# Fitting a helical minibinder to the HU protein

The target, the DNA-binding protein HU from Teredinibacter turnerae, poses a problem of mixed chemistry. Its helices and strands offer nonpolar side chains next to charged residues and exposed backbone groups. A binder has to cover this uneven surface while compensating the polar groups it shields from water.

Target sequence: MRKTDLVKQLCTLGELNRVQADDVVEAIVEQVTNALARGERVQLPGLGSFSVRHRNAHTGINPQTGEALRIAAKNQIFFKAGKRLRDPFQHKE

Starting minibinder, 82 residues: SPELMKWVNRAFEVLSDMLQALQEFIIAKKAGNFKEAEKYKKETREYLELFKEAYDKMGGKASEEVQIFHNVMVYVVEEILQ

Structure prediction before any mutation:
């Protein structure tokens, strides 16, 4: 997907003008890259946040099969969904 | 619907694992460990396909906010890998 395609989607679905959508796209890639590289928290307004947490050993997903996979304890990136992502599911459907 | 919630939950589970693999890719690339970087690039792409599959299984019933989030995450991951 090209940047311009994402900008159009943000204008249409996110109720942003084109200048706002351009700024958001440019900032998001940089912010996520930096957060992942440094373990820093990043906020995506309206959507949620990324943070680094120590996570105990747990069951995850094998990317090749989609089946359960045991994952060792380590520091892990965690996404916390914001209220707006959760509210549509609670509202209906 | 139980079916929609199943695929939404699946997408967020995959997202966590995808971001972990992506983090390992970034770290390996910055360290000049190109063998590990390629391994994690491939792994991240496999998770990205599962992420897209979970979204497709929502059958177009995902909220506007979920749709925006999906498109943003796909774009961001693809840009970082390239």
């Amino acid at each position: 997907m090209r940047k311009t395609d994402l900008v159009k989607q943000l204008c249409t679905l996110g109720e942003l003008n084109r200048v706002q959508a351009d700024d958001v796209v440019e900032a998001i890639v940089e912010q996520v890259t930096n957060a992942l590289a440094r373990g820093e928290r990043v906020q995506l307004p309206g959507l949620g946040s990324f943070s680094v947490r120590h996570r105990n050993a747990h069951t995850g997903i094998n990317p090749q099969t989609g089946e359960a996979l045991r994952i060792a304890a380590k520091n892990q990136i965690f996404f916390k969904a914001g209220k707006r992502l959760r509210d549509p599911f609670q509202h209906k459907e | 619907s139980p079916e929609l919630m199943k695929w939404v939950n699946r997408a967020f589970e995959v997202l966590s694992d995808m971001l972990q693999a992506l983090q390992e890719f970034i770290i390996a690339k910055k360290a000049g460990n190109f063998k590990e970087a390629e391994k994690y690039k491939k792994e991240t792409r496999e998770y990205l396909e599962l992420f897209k599959e979970a979204y497709d299984k929502m059958g177009g019933k995902a909220s506007e906010e979920v749709q925006i989030f999906h498109n943003v995450m796909v774009y961001v991951v693809e840009e970082i890998l390239q």

Every structure and outcome here comes from computation, and none from an experiment. Each step alters the template, meaning the best design so far, and only an improvement replaces it. Substituted positions always belong to the binder.

## Polar contacts on helices 1 and 3

We begin with Q to Y at position 23, which is predicted to reduce binding. The binder's Q23 hydrogen-bonds to the backbone of target L36 and rests against target L36 and I77. The variant cannot be placed reliably on the target, perhaps because the ring is too bulky here.

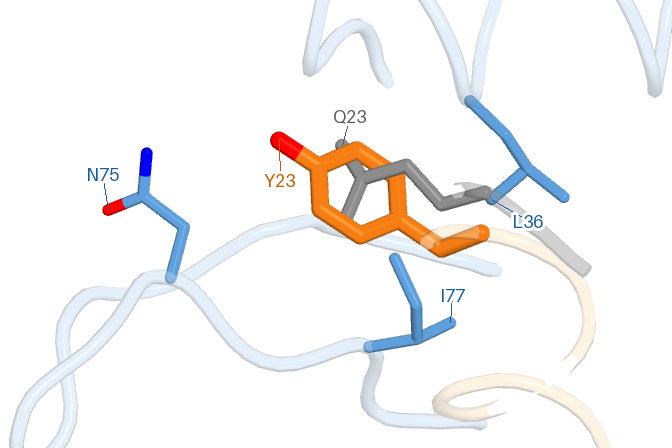
Q to Y at position 23 beside target L36, N75 and I77, with the old side chain gray, the new one orange and target residues blue. Here and below, any dashes link polar atoms that lie close in one sampled model; only those that persist from model to model count as bonds in the text.

The binder is altered by Q to Y at position 67 and N to T at position 71, and its modeled grip loosens. Binder Q67 only grazes target L13, whereas N71 lies against target M1 and hydrogen-bonds to target Q9. Threonine may not reproduce that bond, but the variant has no dependable pose, and either substitution could be responsible.

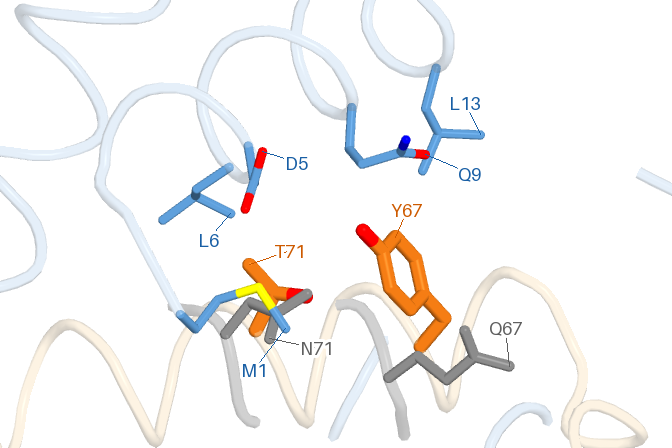
Q to Y at position 67 and N to T at position 71, near target M1, Q9 and L13.

## Helix 1 and the end of helix 3

For predicted binding, L to M at position 19 is beneficial. Both side chains meet target F50 and I77, but flexible methionine may let the helix settle differently. Binder L15 now reaches target F50, K30 reaches target A37 and I68 reaches target Q9, although V72 leaves target I28. M19 joins the template.

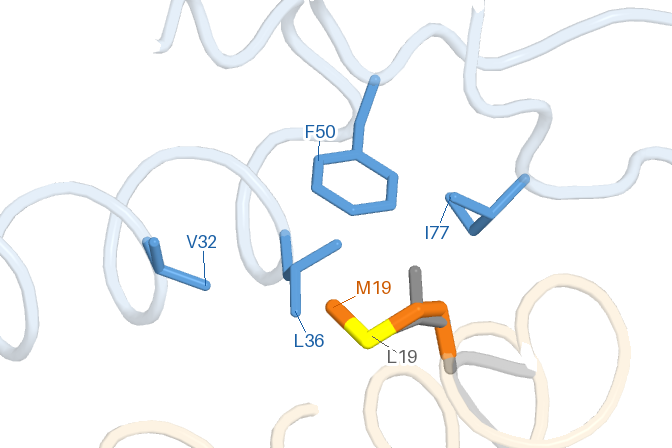
L to M at position 19, among target V32, L36, F50 and I77.

The modeled complex suggests that K to R at position 29 with K to Q at position 30 leaves binding about the same. Binder R29 brushes target T33, and Q30 retains little of the lysine's packing against target A37. That contact seems dispensable.

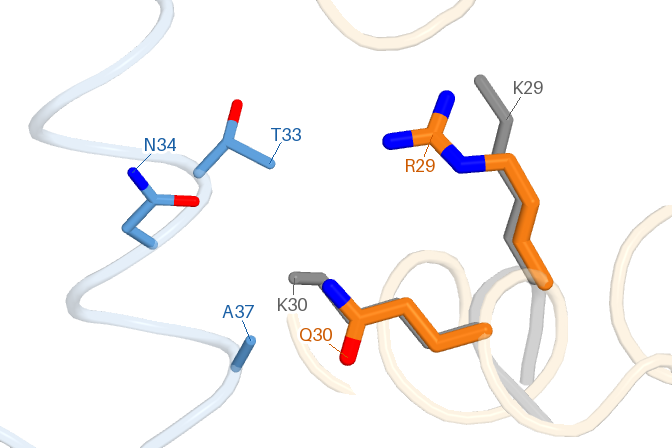
K to R at position 29 and K to Q at position 30, near target T33, N34 and A37.

Against the template, K to Q at position 30 with E to I at position 79 loses on predicted affinity. Their respective contacts with target A37 and V29 fade, and binder Y47 loses its hydrogen bond to the backbone of target I61. Because Q30 is tolerated in the previous pair, suspicion falls on the isoleucine, though it is not tested alone.

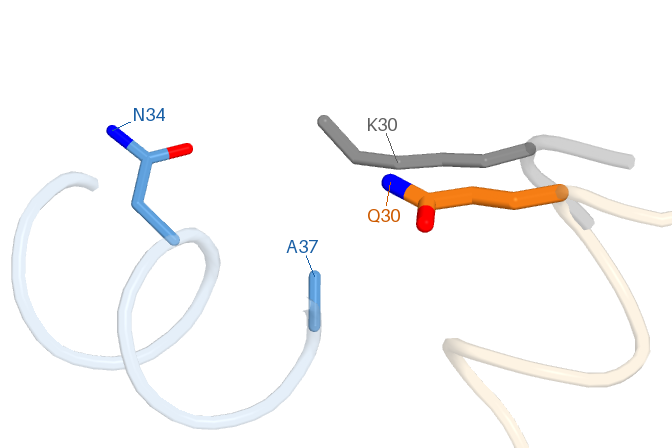
K to Q at position 30, beside target N34 and A37.

## Around the rim

For the variant with S to D at position 1 and I to L at position 68, computed binding persists essentially unchanged. Position 1 has no stable partner either way. Binder L68 keeps target Q9 and L13 and adds L10, so an extra contact need not mean a better design. Neither substitution is kept at this step.

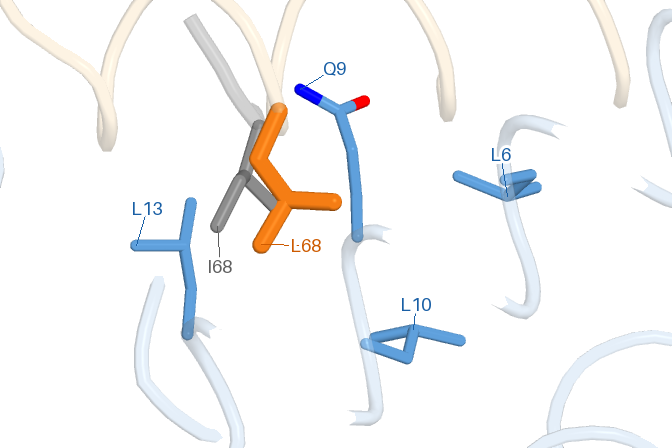
I to L at position 68, facing target L6, Q9, L10 and L13.

Next come R to F at position 10 and V to I at position 14, and the prediction is reduced binding. Binder R10 leans on target I61 and hydrogen-bonds to the backbone of target G66, which a phenylalanine side chain cannot do. Neither new residue holds a contact, and binder Y47 and L50 let go of target I61 and P63. The pair appears to release this stretch of the target.

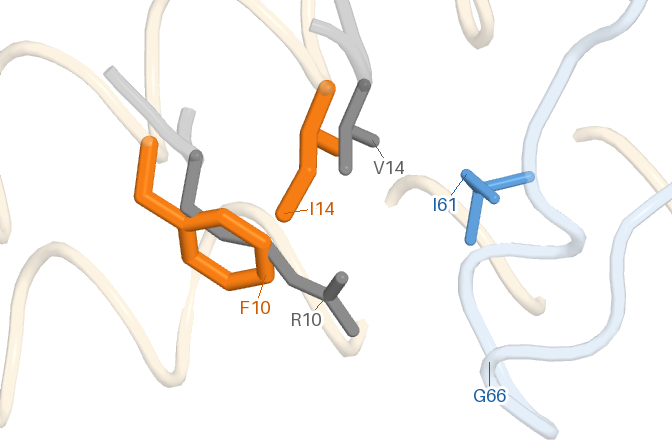
R to F at position 10 and V to I at position 14, with target I61 and G66.

The binder receives S to D at position 1 and E to K at position 78, and its predicted hold weakens. Position 1 still lacks a stable partner, and position 78 only skims target M1 with either charge. The contacts do not explain the loss.

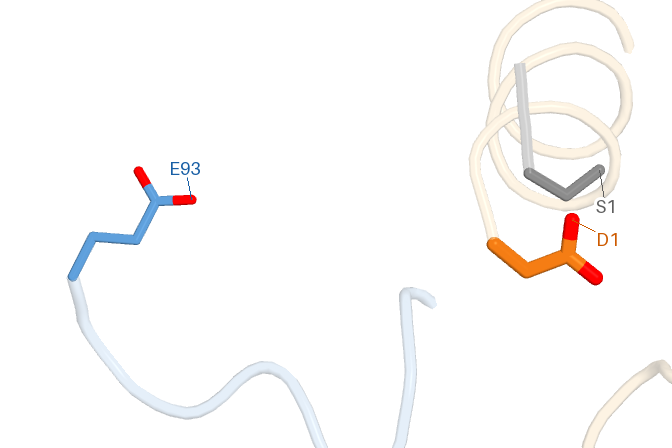
S to D at position 1, with target E93.

For modeled binding, I to M at position 27 is detrimental. Methionine presses against target A37, which isoleucine scarcely reaches, while binder K30 loses that same partner. This exchange does not clearly account for the result, since the lysine's contact seems dispensable.

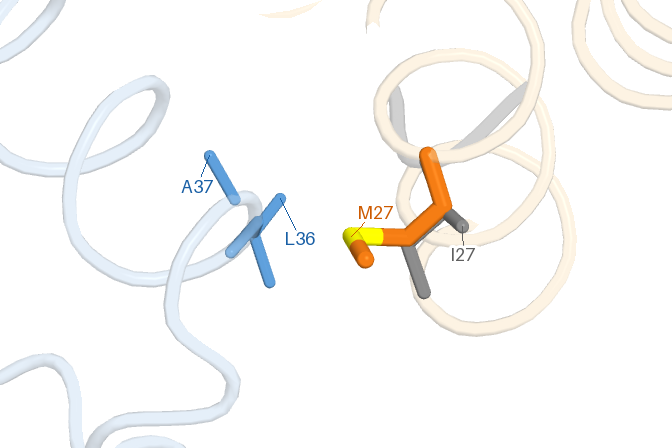
I to M at position 27, beside target L36 and A37.

## Where the binder meets the target's helices

The modeled complex suggests that E to Y at position 65 with I to L at position 68 tightens binding greatly. Binder E65 simply rests against target R84, whereas Y65 also hydrogen-bonds to it and reaches target L13. Binder L68 again adds target L10. Elsewhere, binder F69 gains target L44, V8 meets target P88, and S63 forms a backbone hydrogen bond with that proline.

Tyrosine plausibly suits this spot because it offers both a ring for packing and a polar hydroxyl. The earlier tie involving L68 points toward Y65, but the two may depend on each other. Both enter the template.

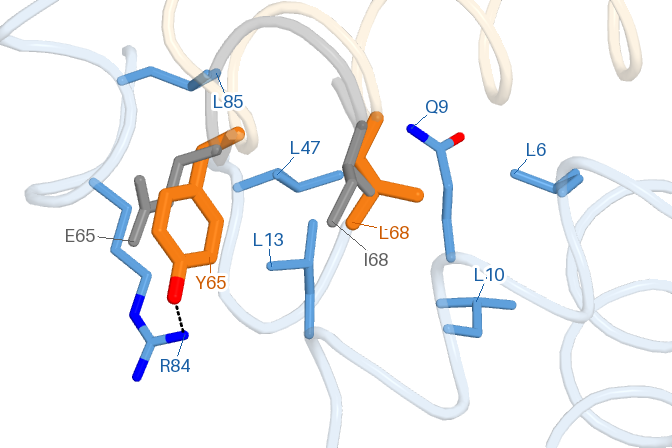
E to Y at position 65 and I to L at position 68, near target Q9, L10, L13 and R84.

Against this template, Q to A at position 23 ties on predicted affinity. Alanine gives up the hydrogen bond to target L36 and most of the packing, while binder Q20 gains a bond to the backbone of target I77, possibly compensating. Position 23 seems to tolerate a small residue better than a large ring. The template keeps glutamine.

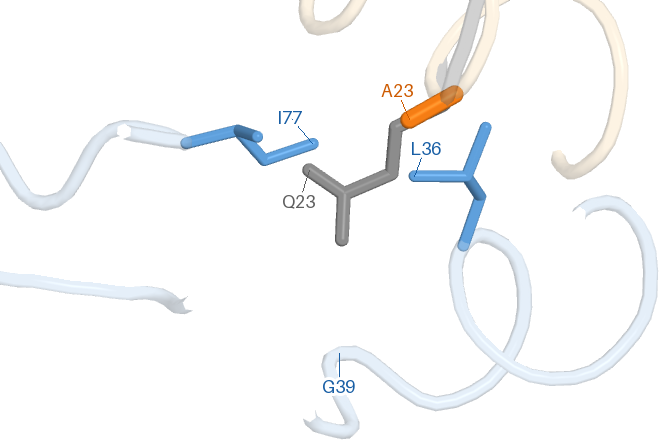
Q to A at position 23, near target L36, G39 and I77.

## The target's strands and their surroundings

With S to Y at position 16 and F to V at position 69, predicted binding deteriorates sharply. In the template, binder S16 hydrogen-bonds to the backbone of target I77, and F69 sits among target L44, L47, F79 and L85. No trustworthy pose emerges for the variant. Crowding at position 16, a cavity at position 69, or both could be the cause.

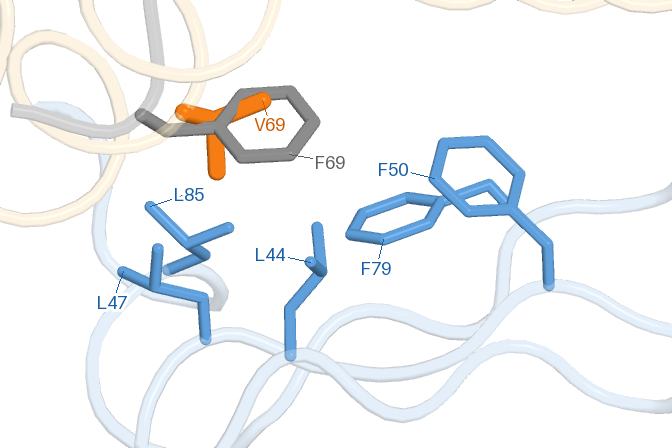
F to V at position 69, overlaid on the template's pose, among target L44, L47, F50, F79 and L85.

Consider I to N at position 26 with S to I at position 63: the prediction is much weaker binding. Binder I26 covers target T33, L36 and A37, a largely nonpolar patch that probably suits an amide poorly. Binder S63 bonds to target P88 through its backbone, and a branched side chain might distort that loop. The variant's placement is uncertain, and the two effects cannot be separated.

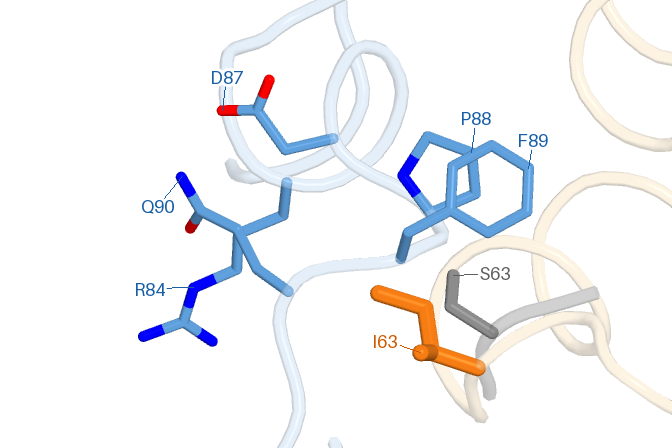
S to I at position 63, near target R84, P88 and F89.

The binder is altered by F to N at position 69 alone, and its computed grip loosens greatly. Of the ring's partners, asparagine keeps only target L85. Binder M5, L15 and V76 also lose contact with target F89, F50 and I28, respectively. This step isolates F69 and suggests that its hydrophobic pocket needs a large nonpolar occupant.

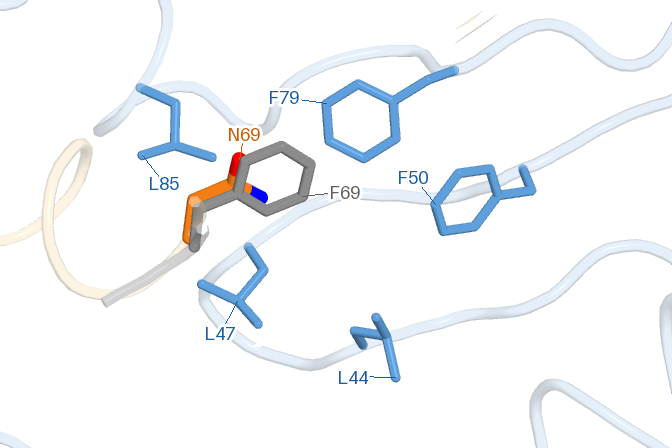
F to N at position 69, among target L44, L47, F50, F79 and L85.

For predicted binding, L to A at position 15 is beneficial. Alanine keeps target F50 but gives up target F79. Meanwhile binder F12 gains target A81 and L85, and S16 bonds to the backbone of target F79, although V8 and S63 release target P88. A smaller side chain may let helix 1 sit more snugly against the strand. A15 is carried forward.

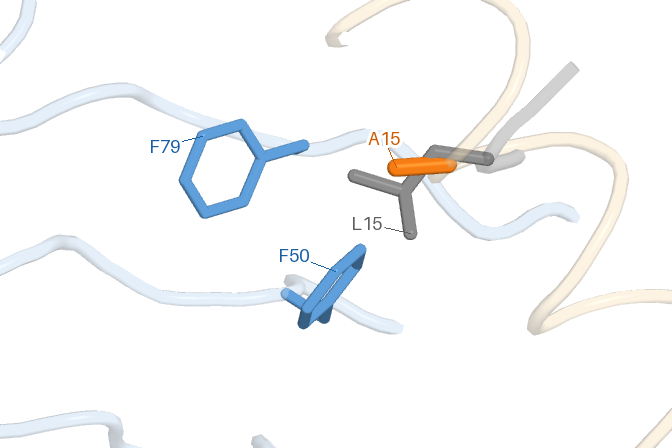
L to A at position 15, beside target F50 and F79.

## Along helix 3 and the start of helix 1

The modeled complex suggests that E to Y at position 79 makes no real difference to binding. Either residue lies against target V29, while binder I80 loses target V32. A negative charge is apparently unnecessary here, but the template stays as it is.

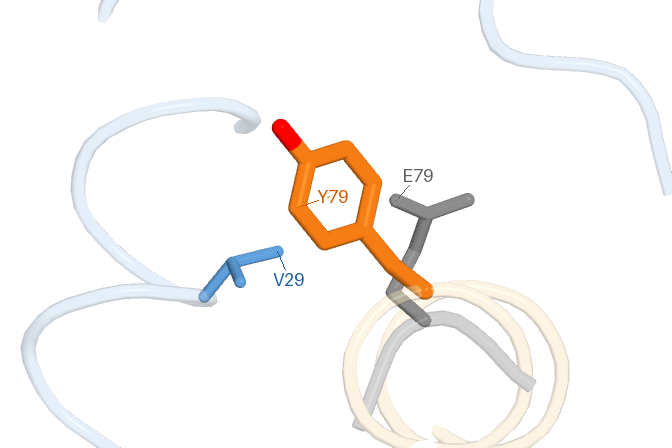
E to Y at position 79, beside target V29.

Against the template, V to L at both positions 8 and 72 ties on predicted affinity. Binder L8 makes only glancing contact with target L85 and P88, while L72 extends from target L6 to I28 and L44. The added bulk fits without evident benefit, and neither substitution is adopted.

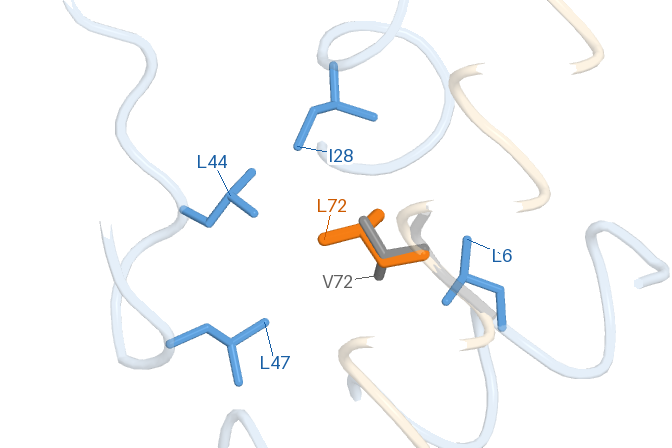
V to L at position 72, among target L6, I28, L44 and L47.

## What this target wants

The best design carries L to A at position 15, L to M at position 19, E to Y at position 65 and I to L at position 68. It is predicted to bind far better than the start, and its interface is modeled with confidence.

Final sequence: SPELMKWVNRAFEVASDMMQALQEFIIAKKAGNFKEAEKYKKETREYLELFKEAYDKMGGKASEYVQLFHNVMVYVVEEILQ

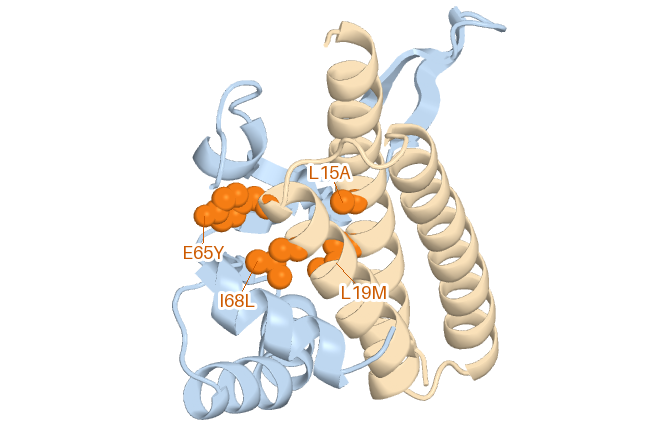
The final complex, with the target pale blue, the binder pale orange and side chains that differ from the start as orange spheres.

The predictions favor a nonpolar core built from binder helices 1 and 3. Position 69 calls for a large hydrophobic side chain, here phenylalanine among target L44, L47, F50, F79 and L85. Facing target F50, a small residue at position 15 and a flexible methionine at position 19 each do better than leucine. Tyrosine at position 65 and leucine at position 68 are favored together, engaging target R84 and the helix bearing target L10 and L13.

The predictions disfavor a small polar residue at position 69, tyrosine at position 23 and methionine at position 27. Paired substitutions argue more tentatively for keeping nonpolar I26 and the hydrogen-bonding R10, S16 and N71 on the binder. Avoid adding bulk merely to add contacts, since the modeled site appears to reward fit more than size.